A phenylalanine juts from a helix of our target, with a tyrosine beside it and a leucine one turn along. The target was a head-tail connector protein from an unclassified tailed phage (Caudoviricetes), and the binder was a nanobody. Every structure and binding outcome here came from computation, with nothing measured experimentally.

The target sequence: MNTLAPISLKDAKIHLKIDDDDDVEDAYIQGLILASEDFCEGRIFRTFDDVFTQYGHLPPVLKSYVLVVMTEMHQNRQLNSERQIHPNPFYERLIDKYIDYSKGC

The starting nanobody: EVQLVESGGGLVQAGDSLRLSCTASGRSIREYTVAWFRQAPGKEREFVSVIFFINDAIDYADSVRGRFSISADSAKNTVYLQMNSLKPEDTAVYYCAVSRTLSSSSSSDDDESTHWGQGTQVTVSS

Structure prediction before any mutation:
């Protein structure tokens, strides 16, 4: 079981409202998934493999967080502007219990 | 622009139940992550429960887990918080809040990505 990819390309395209057979952006979307997973792991200061080992699964809240980040990155590209994704206190409170404070600030 | 109206608060006895409602207008509530927060007098606002409509994930604060449940009725554009086995410690103003994005780099203080309702008072007497 691979815990490094909580979001499949198929699932990502569903959330972005892109048809399954429309593969024009597939490589770009795969890159967004990886970037979004990396962003989330950066916010909690631990890998998804580590979280999976502790809990026996990847918590749905972390999957949801990755989906939110991916969607935001996709929308920023469609607006043809480079907007930085910043931590939002609302979302930070939601993932707080998974943060490894011993490794971060 | 989304607007939120909480309702369903009131005065109840310990052990009673209440159901809070958060009704959105202007936009579909399913466009957002929806959370309930509460603030007791003299305390900081604290997280209670959340629903992510993007994948229907739900979470709760440990202090309410097993007693409270969050749900939604998309046809009514409403999110509910069912509060069972209420305790005096649950006394607070309950707020629903929504957020669509993590934030914006262009003007983070002015990019109101999080919207709050007015709050509804819940008072639990012993």
């Amino acid at each position: 079981m691979n815990t490094l990819a909580p979001i499949s390309l198929k699932d990502a395209k569903i959330h972005l409202k892109i048809d399954d057979d429309d593969d024009v952006e597939d490589a770009y979307i795969q890159g967004l998934i990886l970037a979004s997973e990396d962003f989330c792991e950066g916010r909690i200061f631990r890998t998804f493999d580590d979280v999976f080992t502790q809990y026996g699964h990847l918590p749905p809240v972390l999957k949801s967080y990755v989906l939110v980040v991916m969607t935001e990155m996709h929308q920023n590209r469609q607006l043809n502007s480079e907007r930085q994704i910043h931590p939002n206190p609302f979302y930070e409170r939601l993932i707080d219990k998974y943060i490894d404070y011993s490794k971060g600030c | 622009e989304v607007q939120l109206v909480e309702s369903g608060g009131g005065l109840v006895q310990a052990g009673d139940s209440l159901r809070l409602s958060c009704t959105a207008s202007g936009r579909s509530i399913r466009e957002y992550t929806v959370a309930w927060f509460r603030q007791a007098p003299g305390k900081e606002r604290e997280f209670v429960s959340v629903i992510f409509f993007i994948n229907d994930a739900i979470d709760y604060a440990d202090s309410v887990r097993g007693r409270f449940s969050i749900s939604a009725d998309s046809a009514k554009n409403t999110v509910y918080l069912q509060m069972n086995s209420l305790k005096p410690e649950d006394t607070a103003v309950y707020y629903c809040a929504v957020s669509r994005t993590l934030s914006s780099s262009s003007s983070s203080d002015d990019d109101e990505s999080t919207h709050w309702g007015q709050g509804t008072q819940v008072t639990v007497s012993s």

Numbering runs sequentially along each chain, without an antibody scheme. That phenylalanine, the target's Phe90, lay against the nanobody's CDR1, CDR3 and framework. CDR2 covered the target from Val61 to Val68, while CDR3 reached toward its Asn88 loop. Each variant was built on, and compared with, the best design so far, the incumbent.

## Variant 1: S99V

Ser99 in CDR3 hydrogen-bonded to the target's Asn88, packed on Phe90 and Tyr91, and made a backbone hydrogen bond with Tyr91. With valine there, computed binding went down. No reliable pose emerged, but valine lacks a hydroxyl and probably forfeited the Asn88 bond.

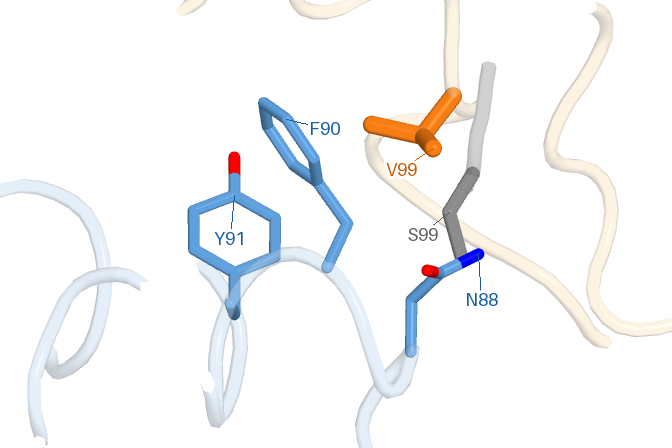
S99V beside the target's Asn88, Phe90 and Tyr91, with the old side chain gray, the new one orange and target residues blue. Only one of the repeated predictions is pictured each time, with dashes for its possible hydrogen bonds; the description keeps to bonds found in a majority of the models.

## Variant 2: A35T/A57L

Ala35 in CDR1 rested on the target's Phe90, while Ala57 in CDR2 grazed its Pro60 and Ser64. The calculation disfavored the pair and left the pose uncertain. Branched threonine may have crowded Phe90, though neither swap was tested alone.

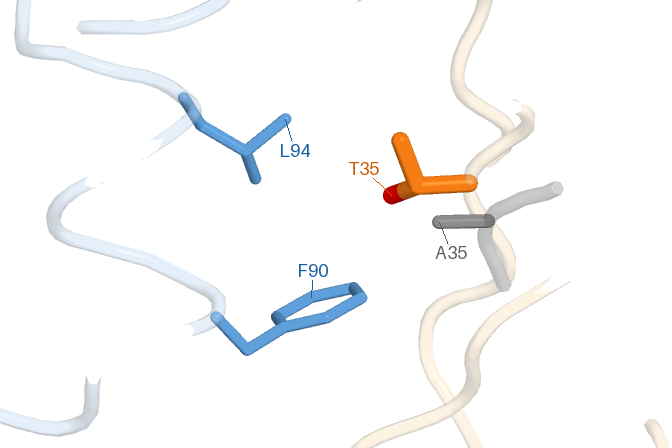
A35T near the target's Phe90 and Leu94.

## Variant 3: T33G/D111Q

Thr33 in CDR1 touched the target's Phe90 and Tyr91, hydrogen-bonding to the latter; Asp111 in CDR3 had no lasting contact. These swaps were predicted to weaken binding. No dependable pose remained, and removing Thr33's side chain seems the likelier cause.

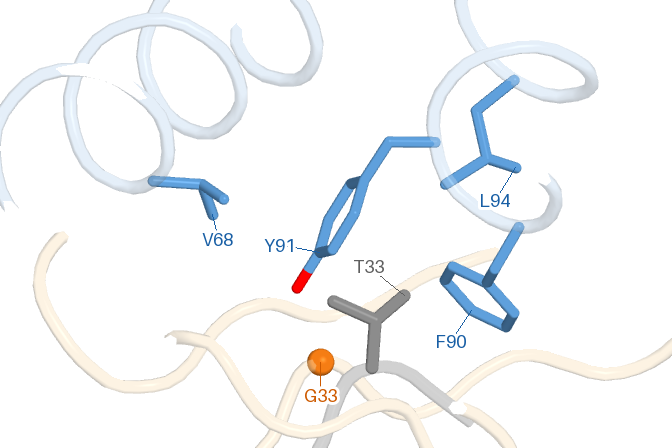
T33G with the target's Val68, Phe90, Tyr91 and Leu94.

## Variant 4: F52L

Phe52 in CDR2 sat among the target's Val61, Ser64, Tyr91 and Leu94. The predicted effect of leucine was negative, with no trustworthy pose. Leucine is hydrophobic too, but presumably could not span this patch as a broad ring did.

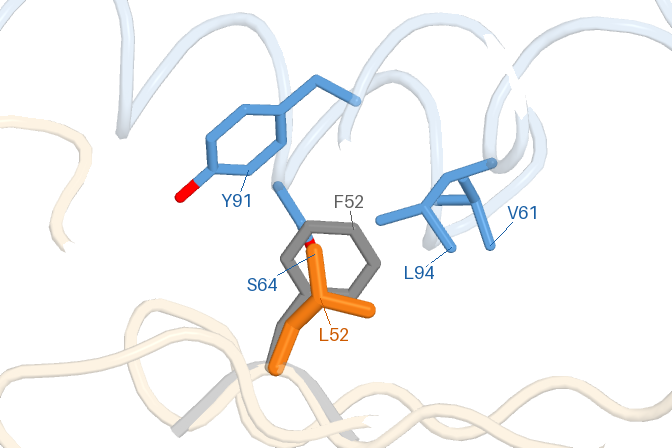
F52L, overlaid on the earlier pose, among the target's Val61, Ser64, Tyr91 and Leu94.

## Variant 5: D56G/S99V

Asp56 in CDR2 had no persistent contact, whereas Ser99 engaged the target's Asn88, Phe90 and Tyr91. Computed binding fell, and the pose was again unresolved. S99V had done that alone, so the glycine evidently offered no rescue.

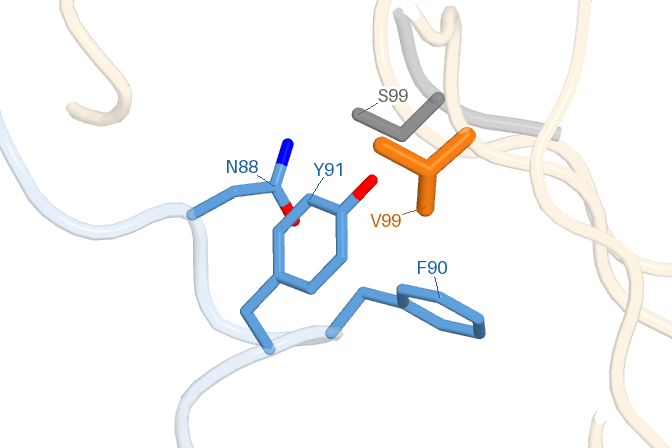
S99V against the target's Asn88, Phe90 and Tyr91.

## Variant 6: S103D/D111Y

In CDR3, Ser103 brushed the target's Glu72 and the loop around His86, and Asp111 made no regular contact. Predicted binding was essentially unchanged. Asp103 skimmed the target's His86 and Asn88, while Tyr111 found no partner. The binder's Ser99 lost its packing and backbone bond with Tyr91, and Thr101 its backbone bond with Asn88; why this cost so little is unclear.

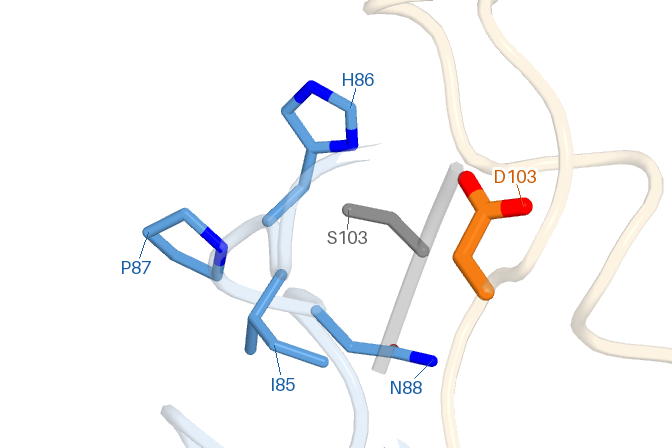
S103D beside the target's Ile85, His86, Pro87 and Asn88.

## Variant 7: T101I/L102F

Thr101 in CDR3 touched the target's Glu72 and made a backbone hydrogen bond with Asn88. Leu102 filled a pocket of the target's Phe39, Tyr65, Val68, Val69, Ile85 and Tyr91. The calculation neither favored nor disfavored the pair. Ile101 had no stable contact, Phe102 lay on Glu72 instead, and the binder's Ser113 lost its Asn88 bond. Hydrophobic filling of that pocket was apparently dispensable.

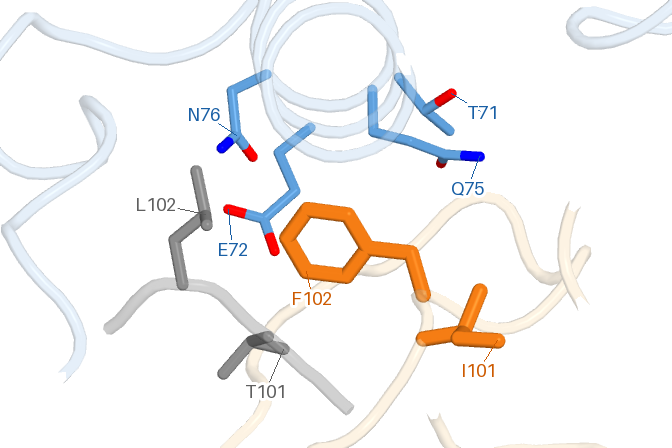
T101I/L102F near the target's Thr71, Glu72, Gln75 and Asn76, with the old binder overlaid on the new pose.

## Variant 8: L102N

Leu102 occupied that same largely hydrophobic pocket. Asparagine was predicted to strengthen binding, and this variant became the incumbent. Asn102 packed on the target's Tyr65 and Val69, hydrogen-bonded to Tyr65, and formed backbone hydrogen bonds with Glu72 and Asn88. Even a greasy pocket can hold polar partners, and satisfying them probably outweighed the lost packing.

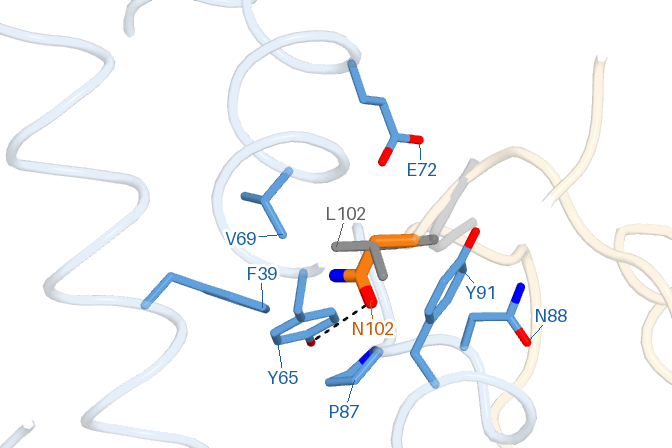
L102N among the target's Phe39, Tyr65, Val69, Glu72, Asn88 and Tyr91.

## Variant 9: T33Y/S106E

Thr33 lay against the target's Phe90 and bonded to Tyr91, while Ser106 in CDR3 lightly touched its His86 and Pro89. Computed binding dropped sharply, leaving no credible pose. Tyrosine may have been too large for threonine's niche, although the glutamate could share responsibility.

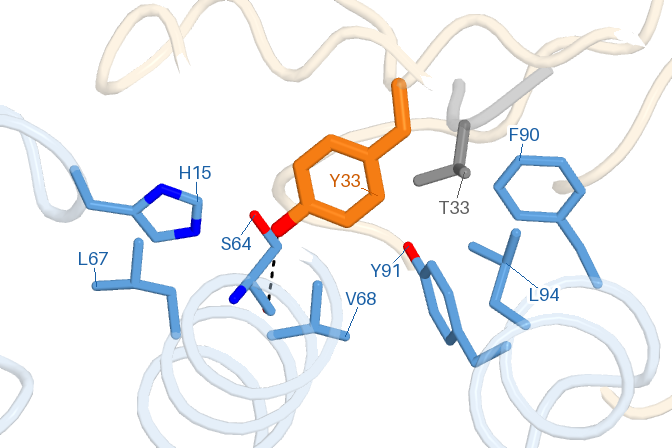
T33Y with the target's Val68, Phe90, Tyr91 and their neighbors.

## Variant 10: F52S/D59N

Phe52 covered the target's patch around Val61 and Leu94, and Asp59 in CDR2 now hydrogen-bonded to the target's Tyr98. The pair was predicted to destabilize the complex severely. The pose was unreliable, but since even leucine had fallen short at 52, losing the ring is the natural suspect.

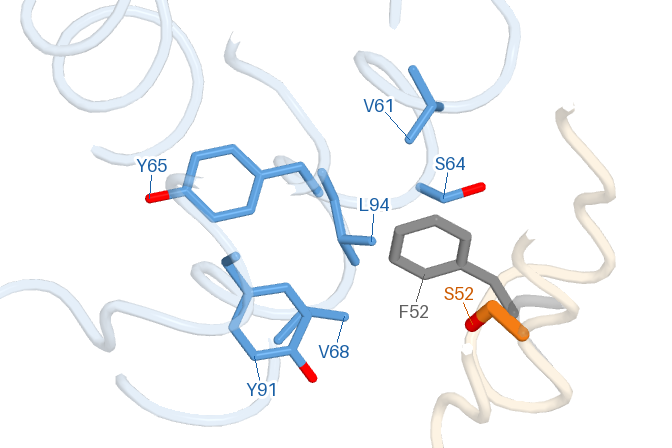
F52S, overlaid on the earlier pose, near the target's Val61, Tyr91 and Leu94.

## Variant 11: A35D

Ala35 packed against the target's Phe90. Aspartate was strongly disfavored by the calculation and yielded no convincing pose. It would likely have buried a negative charge against an aromatic ring, shedding water with nothing in return.

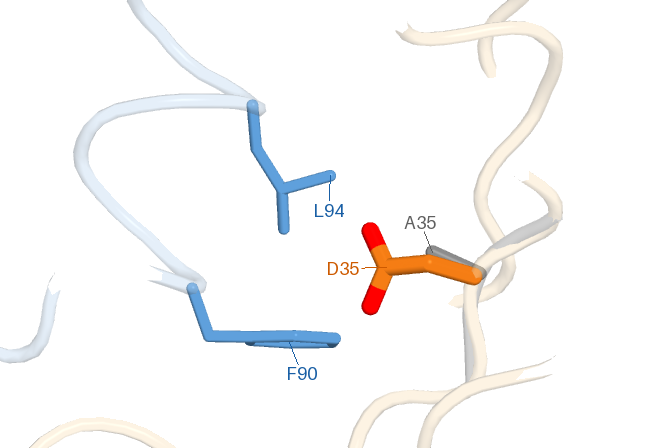
A35D, overlaid on the earlier pose, by the target's Phe90 and Leu94.

## Variant 12: S99F

Ser99 linked the target's Asn88 to the Phe90 and Tyr91 rings. Phenylalanine had a large negative predicted effect, and its placement was uncertain. As with valine, extra bulk and a missing hydroxyl offer a plausible explanation.

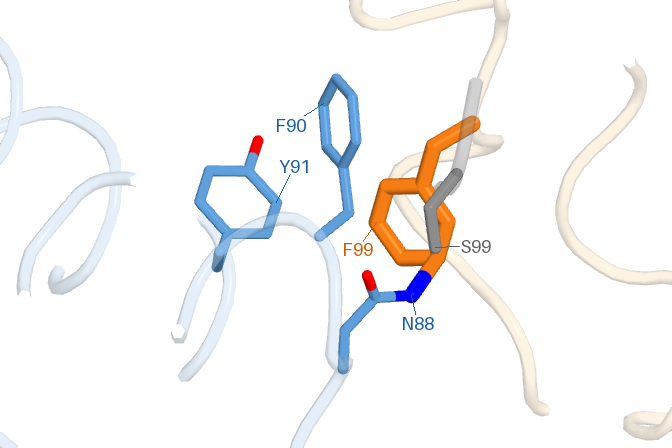
S99F next to the target's Asn88, Phe90 and Tyr91.

## Variant 13: T33V/N102L

Thr33 hydrogen-bonded to the target's Tyr91, and Asn102 to its Tyr65, Glu72 and Asn88. Down went computed binding, with no firm pose. Valine keeps threonine's shape without its hydroxyl, but undoing L102N might alone explain the loss.

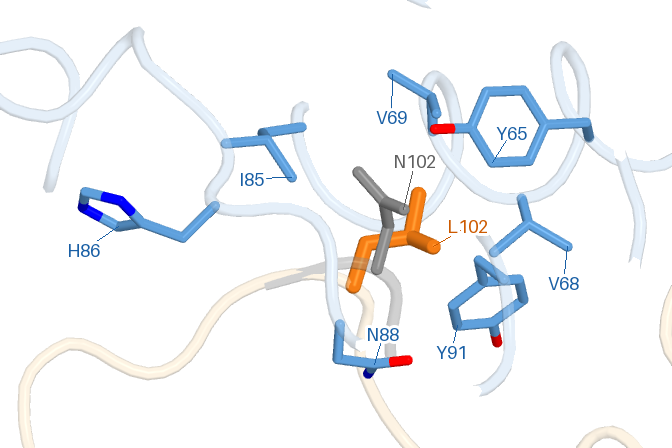
N102L among the target's Tyr65, Val68, Val69, Ile85 and Tyr91.

## Variant 14: A97S/S106P

In CDR3, Ala97 leaned on the target's Phe90, and Ser106 grazed His86 and Pro89. Weaker binding was predicted. Ser97 still met Phe90, Pro106 made no steady contact, and the binder's Thr114 lost a hydrogen bond to Asn88. Proline may have bent the loop, or the added hydroxyl may have fitted poorly.

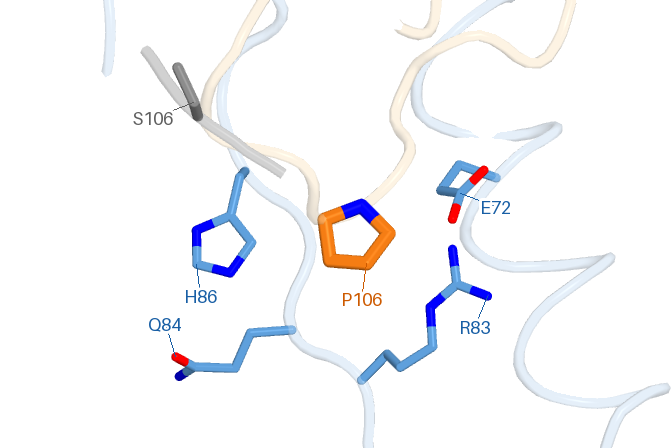
S106P near the target's Glu72, Arg83, Gln84 and His86, with the old binder overlaid on the new pose.

## Variant 15: N55K/S99R

Asn55 in CDR2 hydrogen-bonded to the target's Ser64 and packed on it and Leu67; Ser99 held Asn88 beside Phe90 and Tyr91. The calculation heavily disfavored these swaps and gave no secure pose. Both put long cations where short polar residues had fitted, and arginine probably overfilled position 99.

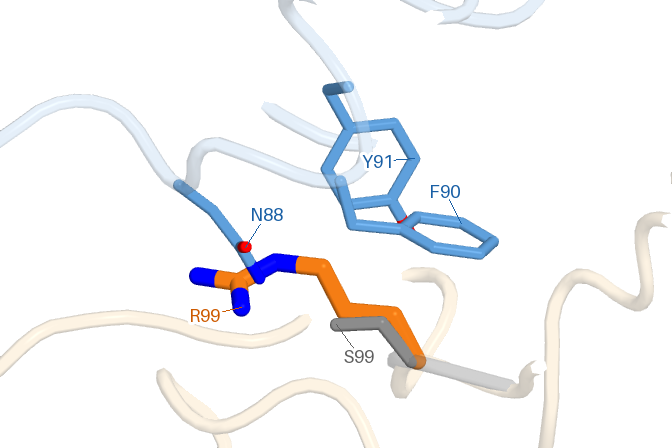
S99R, overlaid on the earlier pose, by the target's Asn88, Phe90 and Tyr91.

## Variant 16: A35S/S107G

Ala35 sat on the target's Phe90, and Ser107 in CDR3 skimmed His86 and Pro89. Computed binding went up, and both swaps entered the incumbent. Ser35 kept the Phe90 contact, Gly107 also brushed Pro87, and the binder's Ser104 gained packing on Asn88. Glycine may have let the loop settle while serine remained small enough, but their contributions were not separated.

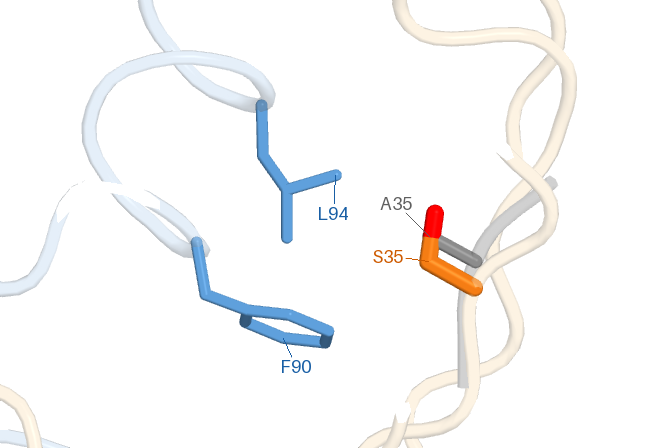
A35S beside the target's Phe90 and Leu94.

## Variant 17: A57I/V98L

Ala57 only just reached the target's Pro60 and Ser64, and the binder's Val98 in CDR3 scarcely met Phe90. The pair was predicted to stabilize the complex, and both were carried forward. Ile57 packed on Pro60, while Leu98 stayed marginal. The binder's Ile54 also gained packing on Val68, and Asn102 on Tyr91. Added hydrophobic contact at 57 is a plausible reason, though untested alone, and leucine there had accompanied a loss alongside A35T.

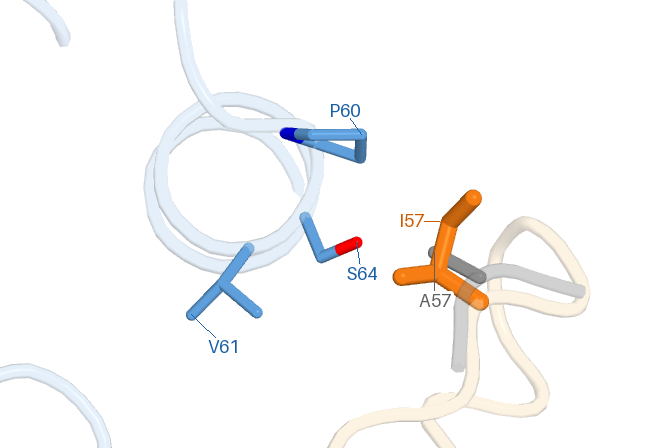
A57I near the target's Pro60, Val61 and Ser64.

## Variant 18: N102S/S103A

Asn102 bonded to the target's Tyr65 within the pocket, and Ser103 now held Glu72 through side chain and backbone. The predicted effect was negative. Ser102 bonded to Glu72 and Asn88 but lost Tyr65 and the pocket packing, while Ala103 rested on Ile85. The binder's Ser104 also left His86, and Ser113 released Asn88. Shortening both side chains probably loosened the loop.

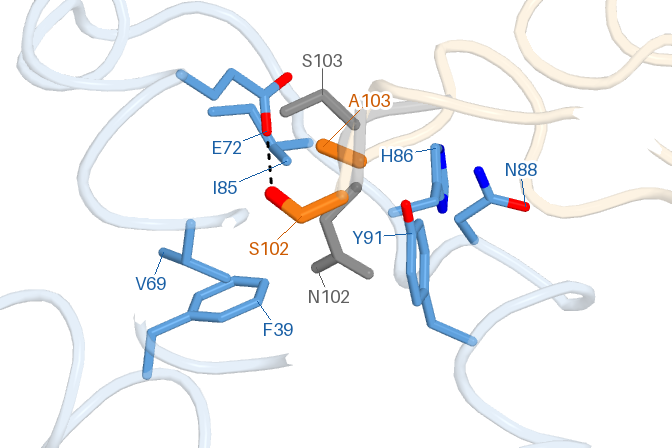
N102S/S103A among the target's Val69, Glu72, Ile85, Asn88 and Tyr91.

## Variant 19: G107L/S113N

Gly107 skirted the target's His86, Pro87 and Pro89, and Ser113 in CDR3 hydrogen-bonded to Asn88. Binding was predicted to weaken greatly. Leu107 packed on the target's Arg83, and Asn113 hardly reached Asn88. The binder's Asn102 traded Tyr65 for Gln75, Ser99 and Thr101 lost backbone bonds, and Arg100 gained one with Tyr91. CDR3 had apparently shifted out of its favored arrangement.

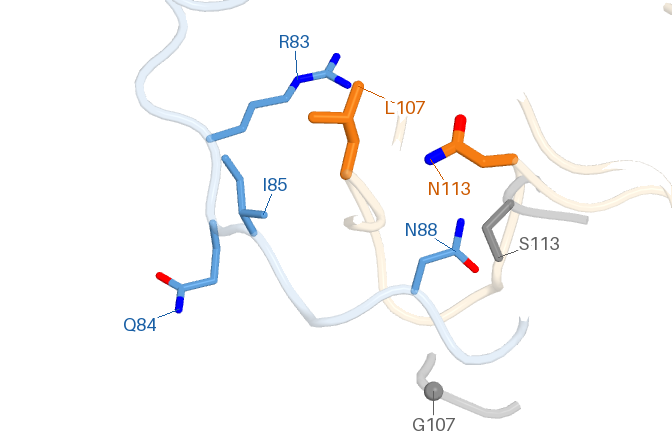
G107L/S113N near the target's Arg83, Gln84, Ile85 and Asn88, with the old binder overlaid on the new pose.

## What this target wants

The best design was variant 17, carrying A35S/A57I/V98L/L102N/S107G. Its predicted binding was far stronger than the start's, and its interface was modelled with confidence.

Its sequence: EVQLVESGGGLVQAGDSLRLSCTASGRSIREYTVSWFRQAPGKEREFVSVIFFINDIIDYADSVRGRFSISADSAKNTVYLQMNSLKPEDTAVYYCALSRTNSSSSGSDDDESTHWGQGTQVTVSS

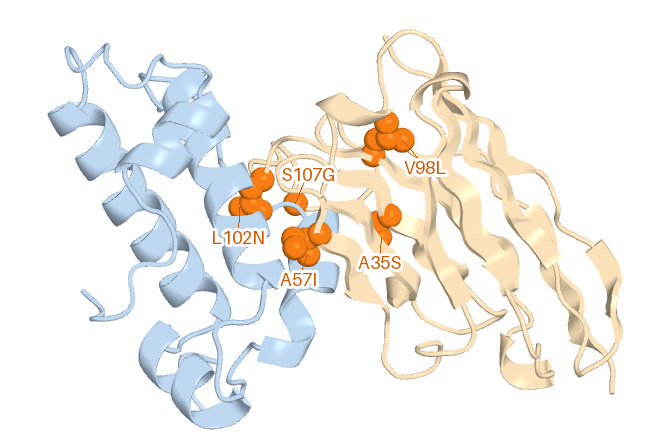
The final complex, with the target pale blue, the binder pale orange and side chains that differ from the start as orange spheres.

The predictions favored small, uncharged binder residues around the target's Phe90 and Tyr91: threonine at 33, serine or alanine at 35, alanine at 97 and serine at 99. In CDR2, they favored an aromatic ring at 52, with Asn55 bonding to the target's Ser64 and possibly isoleucine at 57 covering Pro60.

In CDR3, the calculations preferred asparagine at 102, reaching the target's Tyr65, supported by hydrogen bonds from Ser103 to Glu72 and from Ser113 to Asn88, with glycine at 107. The clearest things to avoid were a negative charge at 35, bulky hydrophobic residues at 99 and shrinking the ring at 52; the other preferences rested largely on paired swaps and were less certain.